# Side-chain swaps in a nanobody directed at a bacterial toxin

Target, a bacterial toxin: MLKYRLTEEAKEDLRRIYEYGYKEFGENLADEYFHSFFEAFIKIAESPLIYQSVDNIRLGYKRCPHRSDVIYYRINQDTIEIMAIIGGQDTDVWL

Starting nanobody (numbered sequentially along the chain): QVQLQESGGGLVQPGGSLRLSCAASGTSFGLFFVGWYRQAPGKERELVASIKLLGSTKYAESVEGRFTISRDNVKNTLYLQMNSLKPEDTAMYYCRDDLGNSWGQGTQVTVSS

Predicted structure:
């Protein structure tokens, strides 16, 4: 299993996602969704090559769907770099 | 994984103050869901204070009004300001990162005259 880290942009994406969830659905659901991203990061680090490559968007990037969002990452030597988390905030994921 | 290191413990008289620090190193996520726990000899480890991403805090009833949790995301450091210390506060104090499921090694606080 590779190590993983978040870029500053990815941390801000997580903050934005948490703030949205907190306002729209309350603290408990926002907490649960926020924690689920870290479970997803571990799964990416366990099998980093199985997810879709998106070289047409950015060379060397891969994407992992996570509920209503998409995790974009790259592999830098032996480290998974979580580069961005992007997507629409689908209310069905929070309900 | 994040690595956590506590410091700032020591021997202090009743009514005194201490400030504990917990430095995070390794893969830092910004200390989003973090807290302080303590364990006295022969007792279970208990939550002392916690702080969430948006600043929501929780305190054990026995320390509310006397202890203040805070963090510095630039330094990736969690703090516990402990005022009006009592002998009952004597314990090993640990910081915890819930997201990383990580504990520090602990720092001893002893309140004795």
């Amino acid at each position: 299993m590779l190590k993983y880290r978040l870029t500053e942009e990815a941390k801000e994406d997580l903050r934005r996602i948490y703030e949205y969830g907190y306002k729209e659905f309350g603290e408990n659901l926002a907490d649960e969704y926020f924690h689920s991203f870290f479970e997803a990061f571990i799964k990416i680090a366990e099998s980093p090559l199985i997810y879709q490559s998106v070289d047409n968007i950015r060379l060397g990037y891969k994407r992992c769907p996570h509920r209503s969002d998409v995790i974009y990452y790259r592999i830098n030597q032996d480290t998974i770099e979580i580069m961005a988390i992007i997507g629409g905030q689908d209310t069905d994921v929070w309900l | 994984q994040v690595q956590l290191q506590e410091s700032g413990g020591g021997l202090v008289q009743p009514g005194g103050s201490l400030r504990l620090s917990c430095a995070a190193s390794g893969t830092s996520f910004g200390l989003f869901f973090v807290g302080w726990y303590r364990q006295a000899p022969g007792k279970e480890r208990e939550l002392v204070a916690s702080i969430k991403l948006l600043g929501s805090t929780k305190y054990a009833e026995s320390v509310e009004g006397r202890f203040t949790i805070s963090r510095d995301n630039v330094k990736n450091t969690l703090y516990l300001q402990m005022n009006s210390l009592k002998p009952e506060d004597t314990a090993m104090y640990y910081c915890r990162d819930d997201l990383g499921n990580s504990w520090g090694q602990g720092t001893q606080v002893t309140v004795s005259s």

All structures and effects on binding described here were computed, not measured.

## CDR1 and its neighbouring loops

There was reason to expect that Phe32Trp, in the nanobody's CDR1, made binding stronger. Phe32 had touched only toxin Phe34, whereas the larger indole also reached toxin Lys11, although nanobody Leu53 lost its contact with Phe34. The wider reach probably explained the gain, and this mutant became the working design.

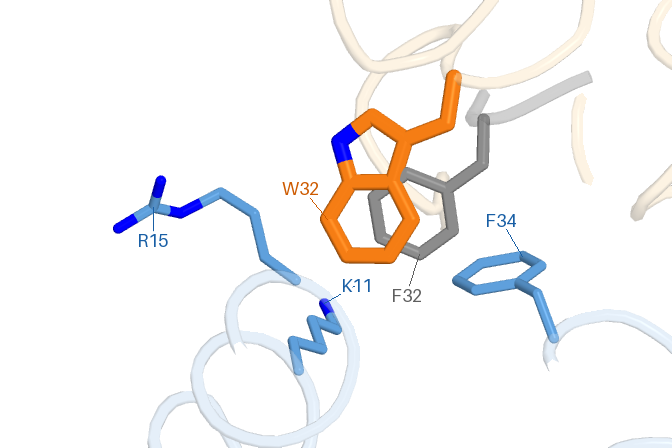
Phe32Trp beside toxin Lys11, Arg15 and Phe34, with the old side chain in gray, the new one in orange and toxin residues in blue. Each close-up shows one of several predicted models, with close polar atoms joined by dashes; some don't hold up in repeat predictions, and the text doesn't count them.

The combination of Phe29Tyr, Phe33Trp and Lys52Asn was likely a setback. In the working design, Phe29 lay against toxin Leu6, Lys11 and Phe38, Phe33 met toxin Tyr18, Phe34 and His35, and Lys52 in CDR2 formed salt bridges with toxin Glu27 and Asp31. The mutant could not be placed reliably on the toxin and was dropped, with no single swap identifiable as the cause.

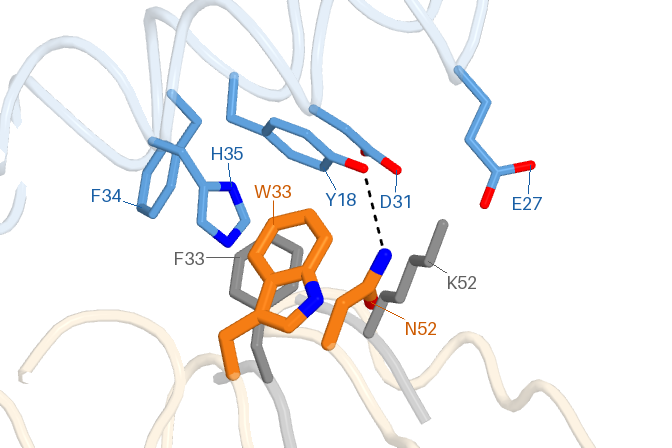
Phe33Trp and Lys52Asn with toxin Tyr18, Glu27, Asp31, Phe34 and His35.

For the CDR2 mutant Leu53Ile, predicted affinity fell relative to the working design. Isoleucine kept leucine's contacts with toxin Arg15 and Tyr18 and added Phe34, while nanobody Leu99 gained toxin His35. These added contacts did not explain the decline, and leucine was retained.

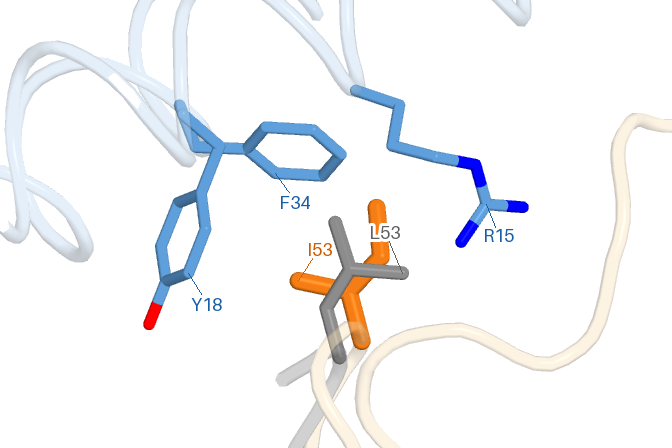
Leu53Ile with toxin Arg15, Tyr18 and Phe34.

Applied together, Phe29Ser, Ser56Thr and Gly100Leu were predicted to benefit binding. Ser29 gave up the ring's packing against toxin Leu6 and Phe38 and only grazed Lys11. In CDR3, however, Leu100 met toxin Phe38, where glycine had made no lasting contact, and in CDR2, Thr56 preserved the hydrogen bond to toxin Glu27. Nanobody Trp32 also gained toxin Leu6 and Leu14, and nanobody Thr27 gained toxin Arg5. Other side chains thus appeared to take over the hydrophobic surface vacated by Phe29. No swap could be credited alone, and all three were carried forward.

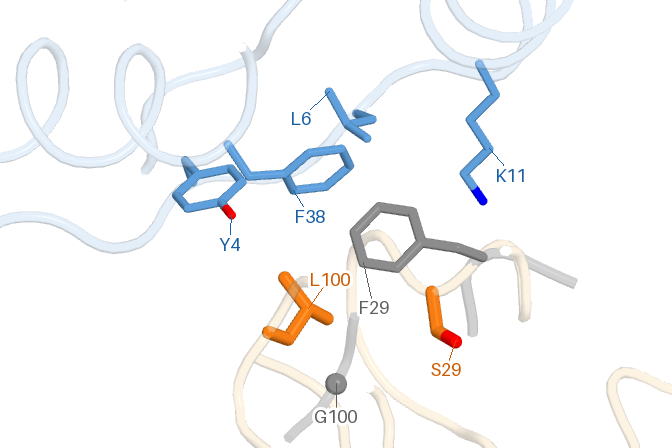
Phe29Ser and Gly100Leu with toxin Tyr4, Leu6, Lys11 and Phe38.

## CDR1 and CDR2 along the toxin's helices

Under Trp32Ile, modelled affinity moved sharply downward. Trp32 by now spanned toxin Leu6, Lys11, Leu14, Phe34 and Phe38, bridging strand and helical residues, whereas the isoleucine mutant yielded no dependable complex. A compact branched chain, although hydrophobic, presumably could not cover so broad a patch.

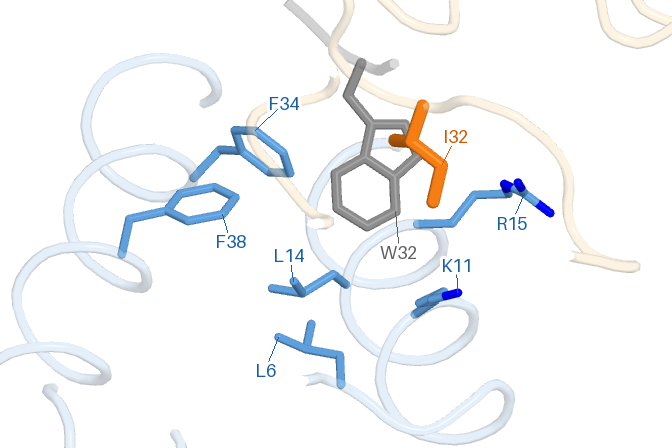
Trp32Ile with toxin Leu6, Lys11, Leu14, Arg15, Phe34 and Phe38.

There was reason to expect that Leu54Tyr made binding much weaker. Leu54 in CDR2 had rested on toxin Tyr18, Glu19 and Tyr22, about one helical turn, and with tyrosine the binding mode became uncertain. A long, rigid phenol may have fitted this surface less well than leucine, which was kept.

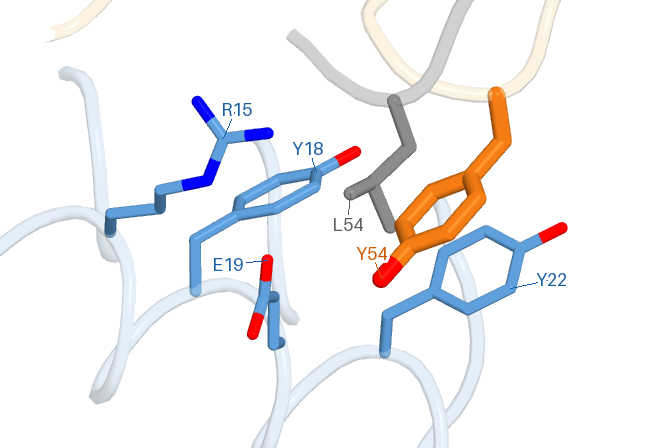
Leu54Tyr with toxin Arg15, Tyr18, Glu19 and Tyr22.

Trp32Ala was likely a major setback. It removed the indole that had covered toxin Leu6, Lys11, Leu14, Phe34 and Phe38, and no trustworthy arrangement of the two proteins emerged. Together with the isoleucine and phenylalanine results, this suggested that the position needed a large aromatic surface.

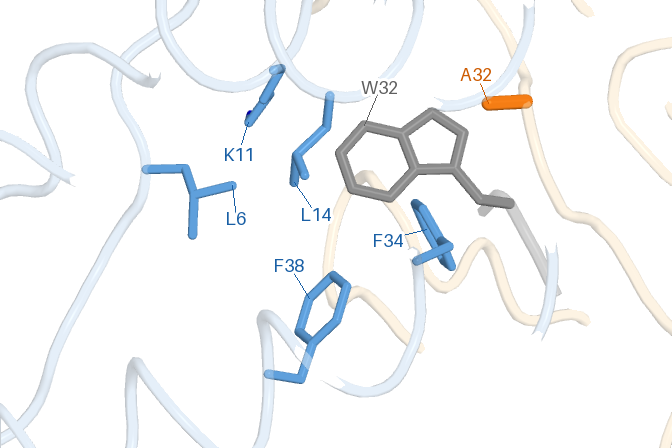
Trp32Ala with toxin Leu6, Lys11, Leu14, Phe34 and Phe38.

For the Thr56Asn mutant, computed affinity fell below that of the working design. Both side chains hydrogen-bonded to toxin Glu27, so the contacts left the difference unexplained. Threonine stayed.

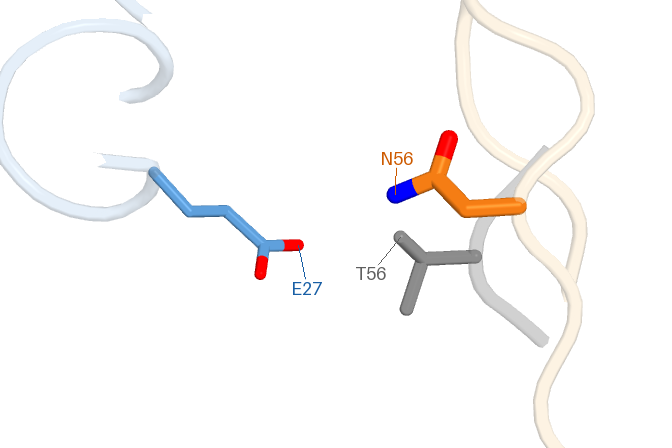
Thr56Asn with toxin Glu27.

Applied to this nanobody, Phe33Met was predicted to be highly detrimental to binding. The phenyl ring in CDR1 had sat among toxin Tyr18, Asp31, Phe34 and His35, and the mutant had no well-defined position on the toxin. Flexible methionine was probably a poor substitute for a flat ring in these largely aromatic surroundings.

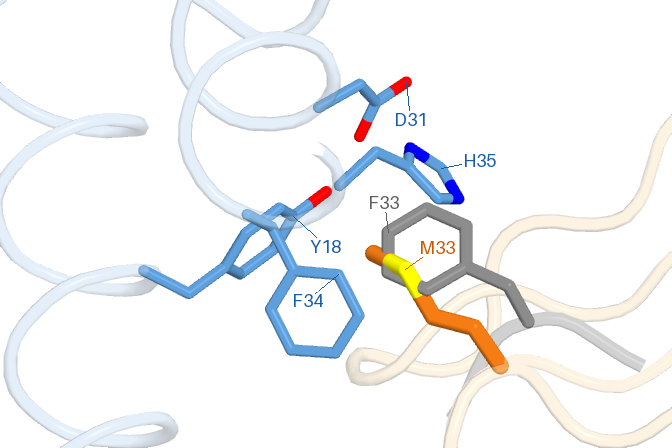
Phe33Met with toxin Tyr18, Asp31, Phe34 and His35.

Under Lys52Asn alone, predicted affinity dropped steeply. Lysine had paired with toxin Glu27 and Asp31, and without it the complex could not be modelled with confidence. Asparagine is shorter and neutral, so loss of the salt bridges was the probable cause. This swap may also have contributed to the decline of the earlier triple mutant that contained it.

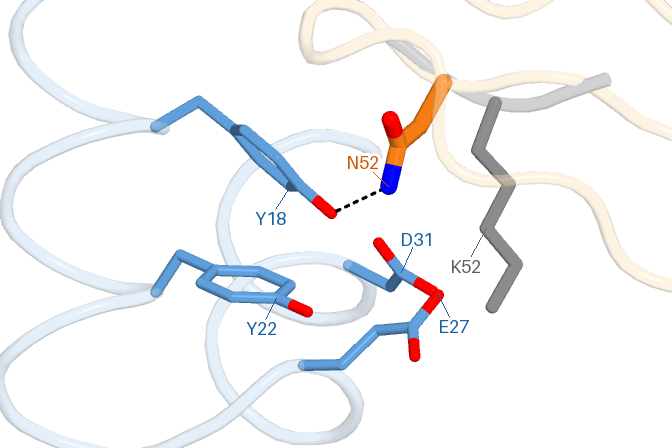
Lys52Asn with toxin Tyr18, Tyr22, Glu27 and Asp31.

Ser28Leu, Leu54Arg and Asp98Pro together were expected to make binding far weaker. Beforehand, nanobody Ser28 had only brushed toxin Tyr4, Arg5, Leu6 and Lys11, nanobody Leu54 had lain on toxin Tyr18, Glu19 and Tyr22, and Asp98 in CDR3 had lacked a consistent partner. No reliable complex was obtained. Lost leucine packing or a proline-constrained loop could have been responsible, but the three effects were inseparable.

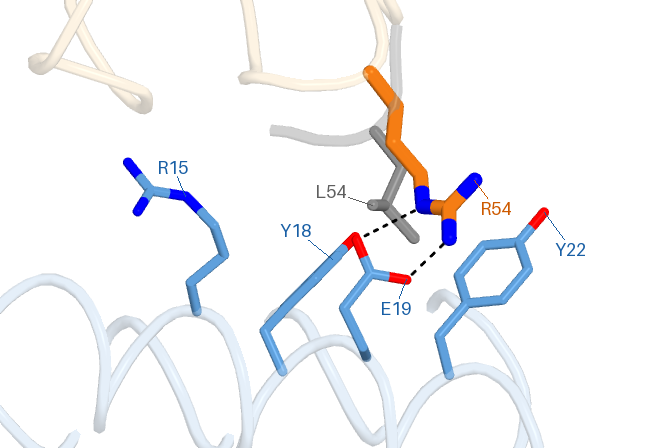
Leu54Arg with toxin Arg15, Tyr18, Glu19 and Tyr22.

## The surface around toxin Phe34 and His35

Phe33Trp on its own was likely a large setback. Tryptophan kept phenylalanine's contacts with toxin Asp31, Phe34 and His35 but lost Tyr18. Its neighbour Trp32 also came away from toxin Leu6 and Leu14, and nanobody Lys52 no longer packed against toxin Glu27. The enlargement that had helped at position 32 seemed here to unsettle the surrounding interface.

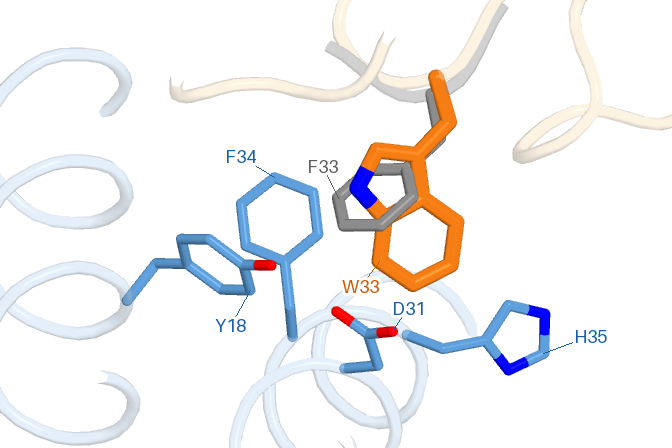
Phe33Trp with toxin Tyr18, Asp31, Phe34 and His35.

For the CDR3 mutant Leu99Val, predicted affinity rose. Valine touched the same toxin residues as leucine, namely Phe34, His35 and Phe38, so no new partner accounted for the gain. The shorter, β-branched side chain may have fitted the helix more comfortably. The swap entered the working design.

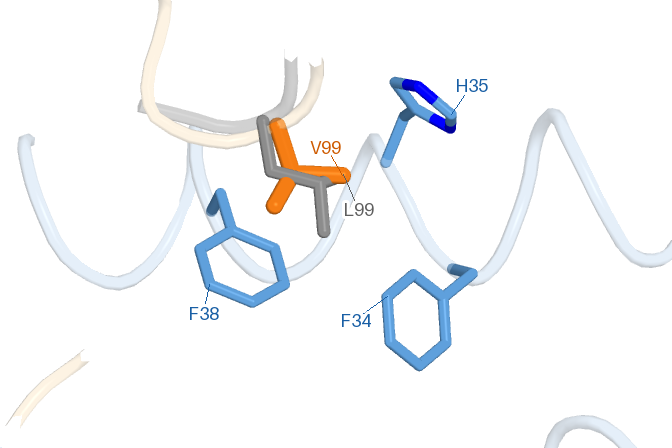
Leu99Val with toxin Phe34, His35 and Phe38.

Under Phe33His, computed affinity moved far downward. Histidine still met toxin Tyr18 and Phe34 and formed a hydrogen bond to His35, but lost the contact with Asp31. Elsewhere in the nanobody, Thr27 gained a hydrogen bond to the backbone of toxin Tyr4, while Lys52 lost its packing against toxin Asp31 and Thr56 its bond to toxin Glu27. The new hydrogen bonds apparently did not compensate for a smaller, more polar ring.

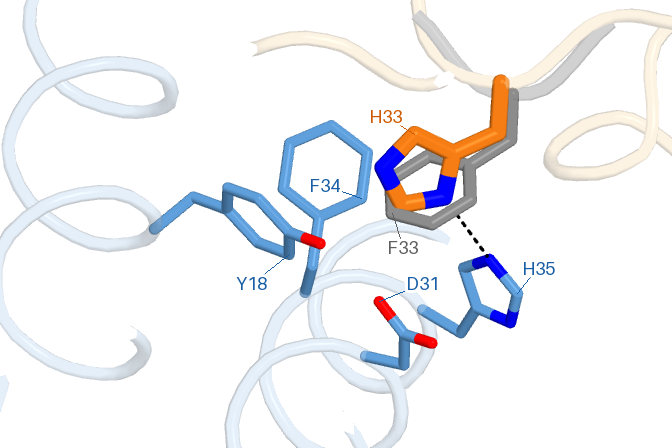
Phe33His with toxin Tyr18, Asp31, Phe34 and His35.

There was reason to expect that Trp32Tyr, Phe33Glu and Asp98Ser jointly made binding much weaker. They altered both CDR1 rings that met toxin Phe34, along with an aspartate that now hydrogen-bonded to toxin His35, and the mutant's placement was unresolved. A glutamate near toxin Asp31 may have been repelled, although its share of the loss was unknown.

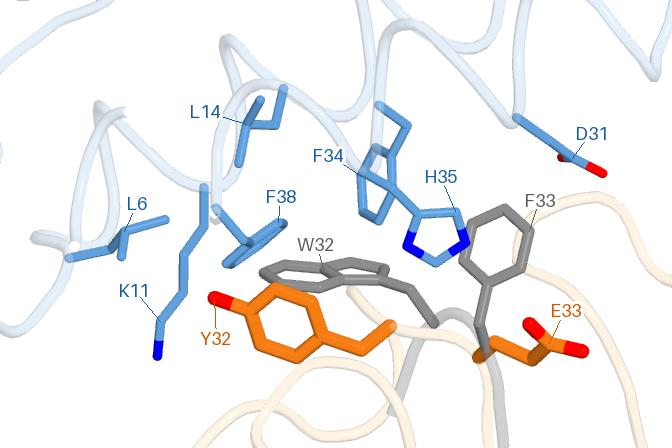
Trp32Tyr and Phe33Glu with toxin Leu6, Lys11, Leu14, Asp31, Phe34, His35 and Phe38.

## CDR1 across the toxin's strand and helices

The combination of Thr27Val, Ser28Tyr and Phe33Met was likely a severe setback. Val27 stayed against toxin Arg5 but lacked the backbone hydrogen bond to Lys11. Tyr28 lost serine's bond to the backbone of toxin Tyr4 and only skimmed Lys11, while Met33 kept toxin Tyr18 and Phe34 but not Asp31 or His35. Hydrogen bonds from the nanobody's Ser29 backbone and Thr56, to toxin Lys11 and Glu27 respectively, also disappeared. Because Phe33Met had already fared badly alone, the other two swaps could not be judged.

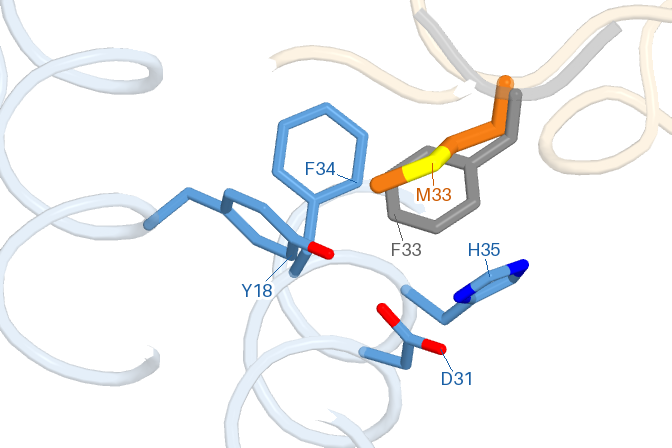
Phe33Met with toxin Tyr18, Asp31, Phe34 and His35.

Applied to the working design, Phe33Leu was predicted to be strongly detrimental to binding. With the ring gone from among toxin Tyr18, Asp31, Phe34 and His35, no convincing bound structure was found. Hydrophobicity alone seemed insufficient, and the tryptophan and histidine results suggested that ring size and polarity mattered as well.

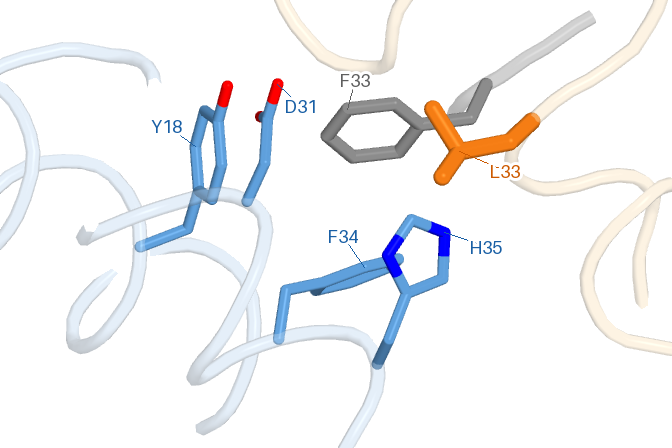
Phe33Leu with toxin Tyr18, Asp31, Phe34 and His35.

Under Ser28Ala, predicted affinity hardly moved. Alanine gave up the hydrogen bond to the backbone of toxin Tyr4 and made only glancing contact with Tyr4 and Leu6, implying that the bond contributed little. Serine was retained.

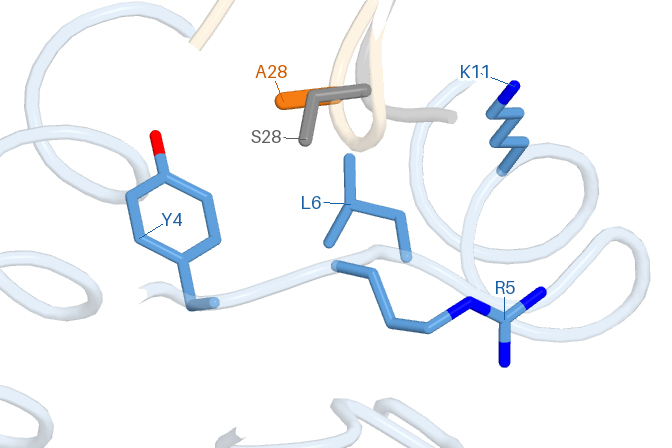
Ser28Ala with toxin Tyr4, Arg5, Leu6 and Lys11.

There was reason to expect that Ser28Gly made binding far weaker. Glycine also lacked the bond to toxin Tyr4 and lay only loosely against Tyr4, Arg5 and Leu6. Since alanine had tolerated losing that bond, a likelier explanation was that removing the β-carbon left CDR1 too flexible. The swap was not kept.

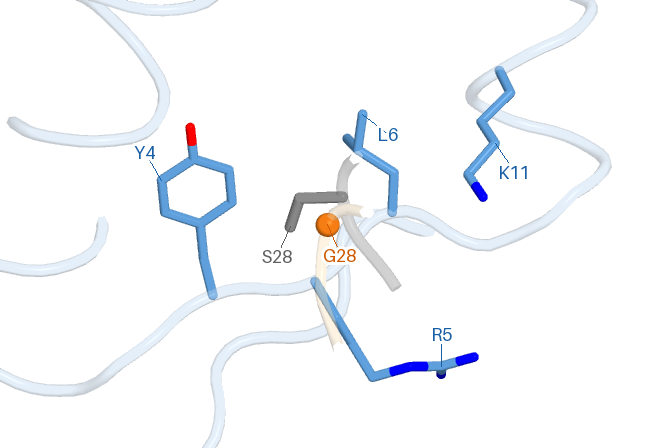
Ser28Gly with toxin Tyr4, Arg5, Leu6 and Lys11.

## The interface as a whole

The best design carried Phe29Ser, Phe32Trp, Ser56Thr, Leu99Val and Gly100Leu. It was predicted to bind far better than the starting nanobody, and its interface was modelled with confidence.

Final nanobody: QVQLQESGGGLVQPGGSLRLSCAASGTSSGLWFVGWYRQAPGKERELVASIKLLGTTKYAESVEGRFTISRDNVKNTLYLQMNSLKPEDTAMYYCRDDVLNSWGQGTQVTVSS

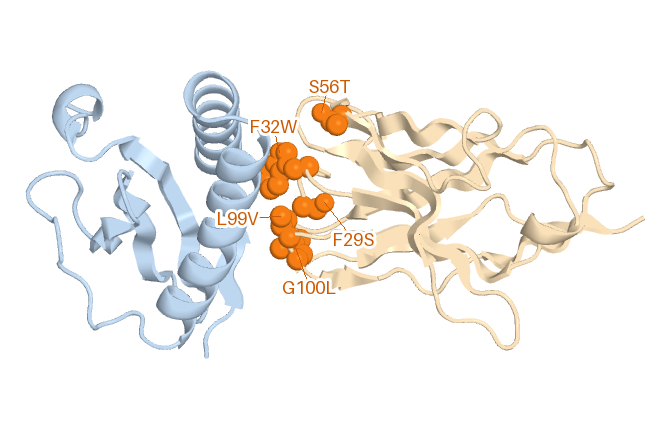
The final complex, with the toxin in pale blue, the nanobody in pale orange and side chains that differ from the start as orange spheres.

The predictions favored a binder centred on two aromatic residues beside toxin Phe34: tryptophan at position 32, extending to toxin Leu6, Lys11 and Phe38, and phenylalanine at 33, reaching toxin Tyr18 and His35. In CDR2, they favored a positively charged lysine at 52 for toxin Glu27 and Asp31, leucines at 53 and 54 around toxin Tyr18, and a small hydroxyl-bearing residue at 56. In CDR3, valine was preferred to leucine at 99, while the benefit of Leu100 against toxin Phe38 was seen only alongside nanobody Ser29 and Thr56.

The binder changes they most clearly disfavored were smaller aliphatic residues at 32, every tested replacement at 33, loss of the charge at 52, tyrosine at 54 and glycine at 28, where serine or alanine sufficed. Added contacts or hydrogen bonds did not by themselves signal better predicted binding, which appeared to depend more on matching each side chain's shape and charge to its site.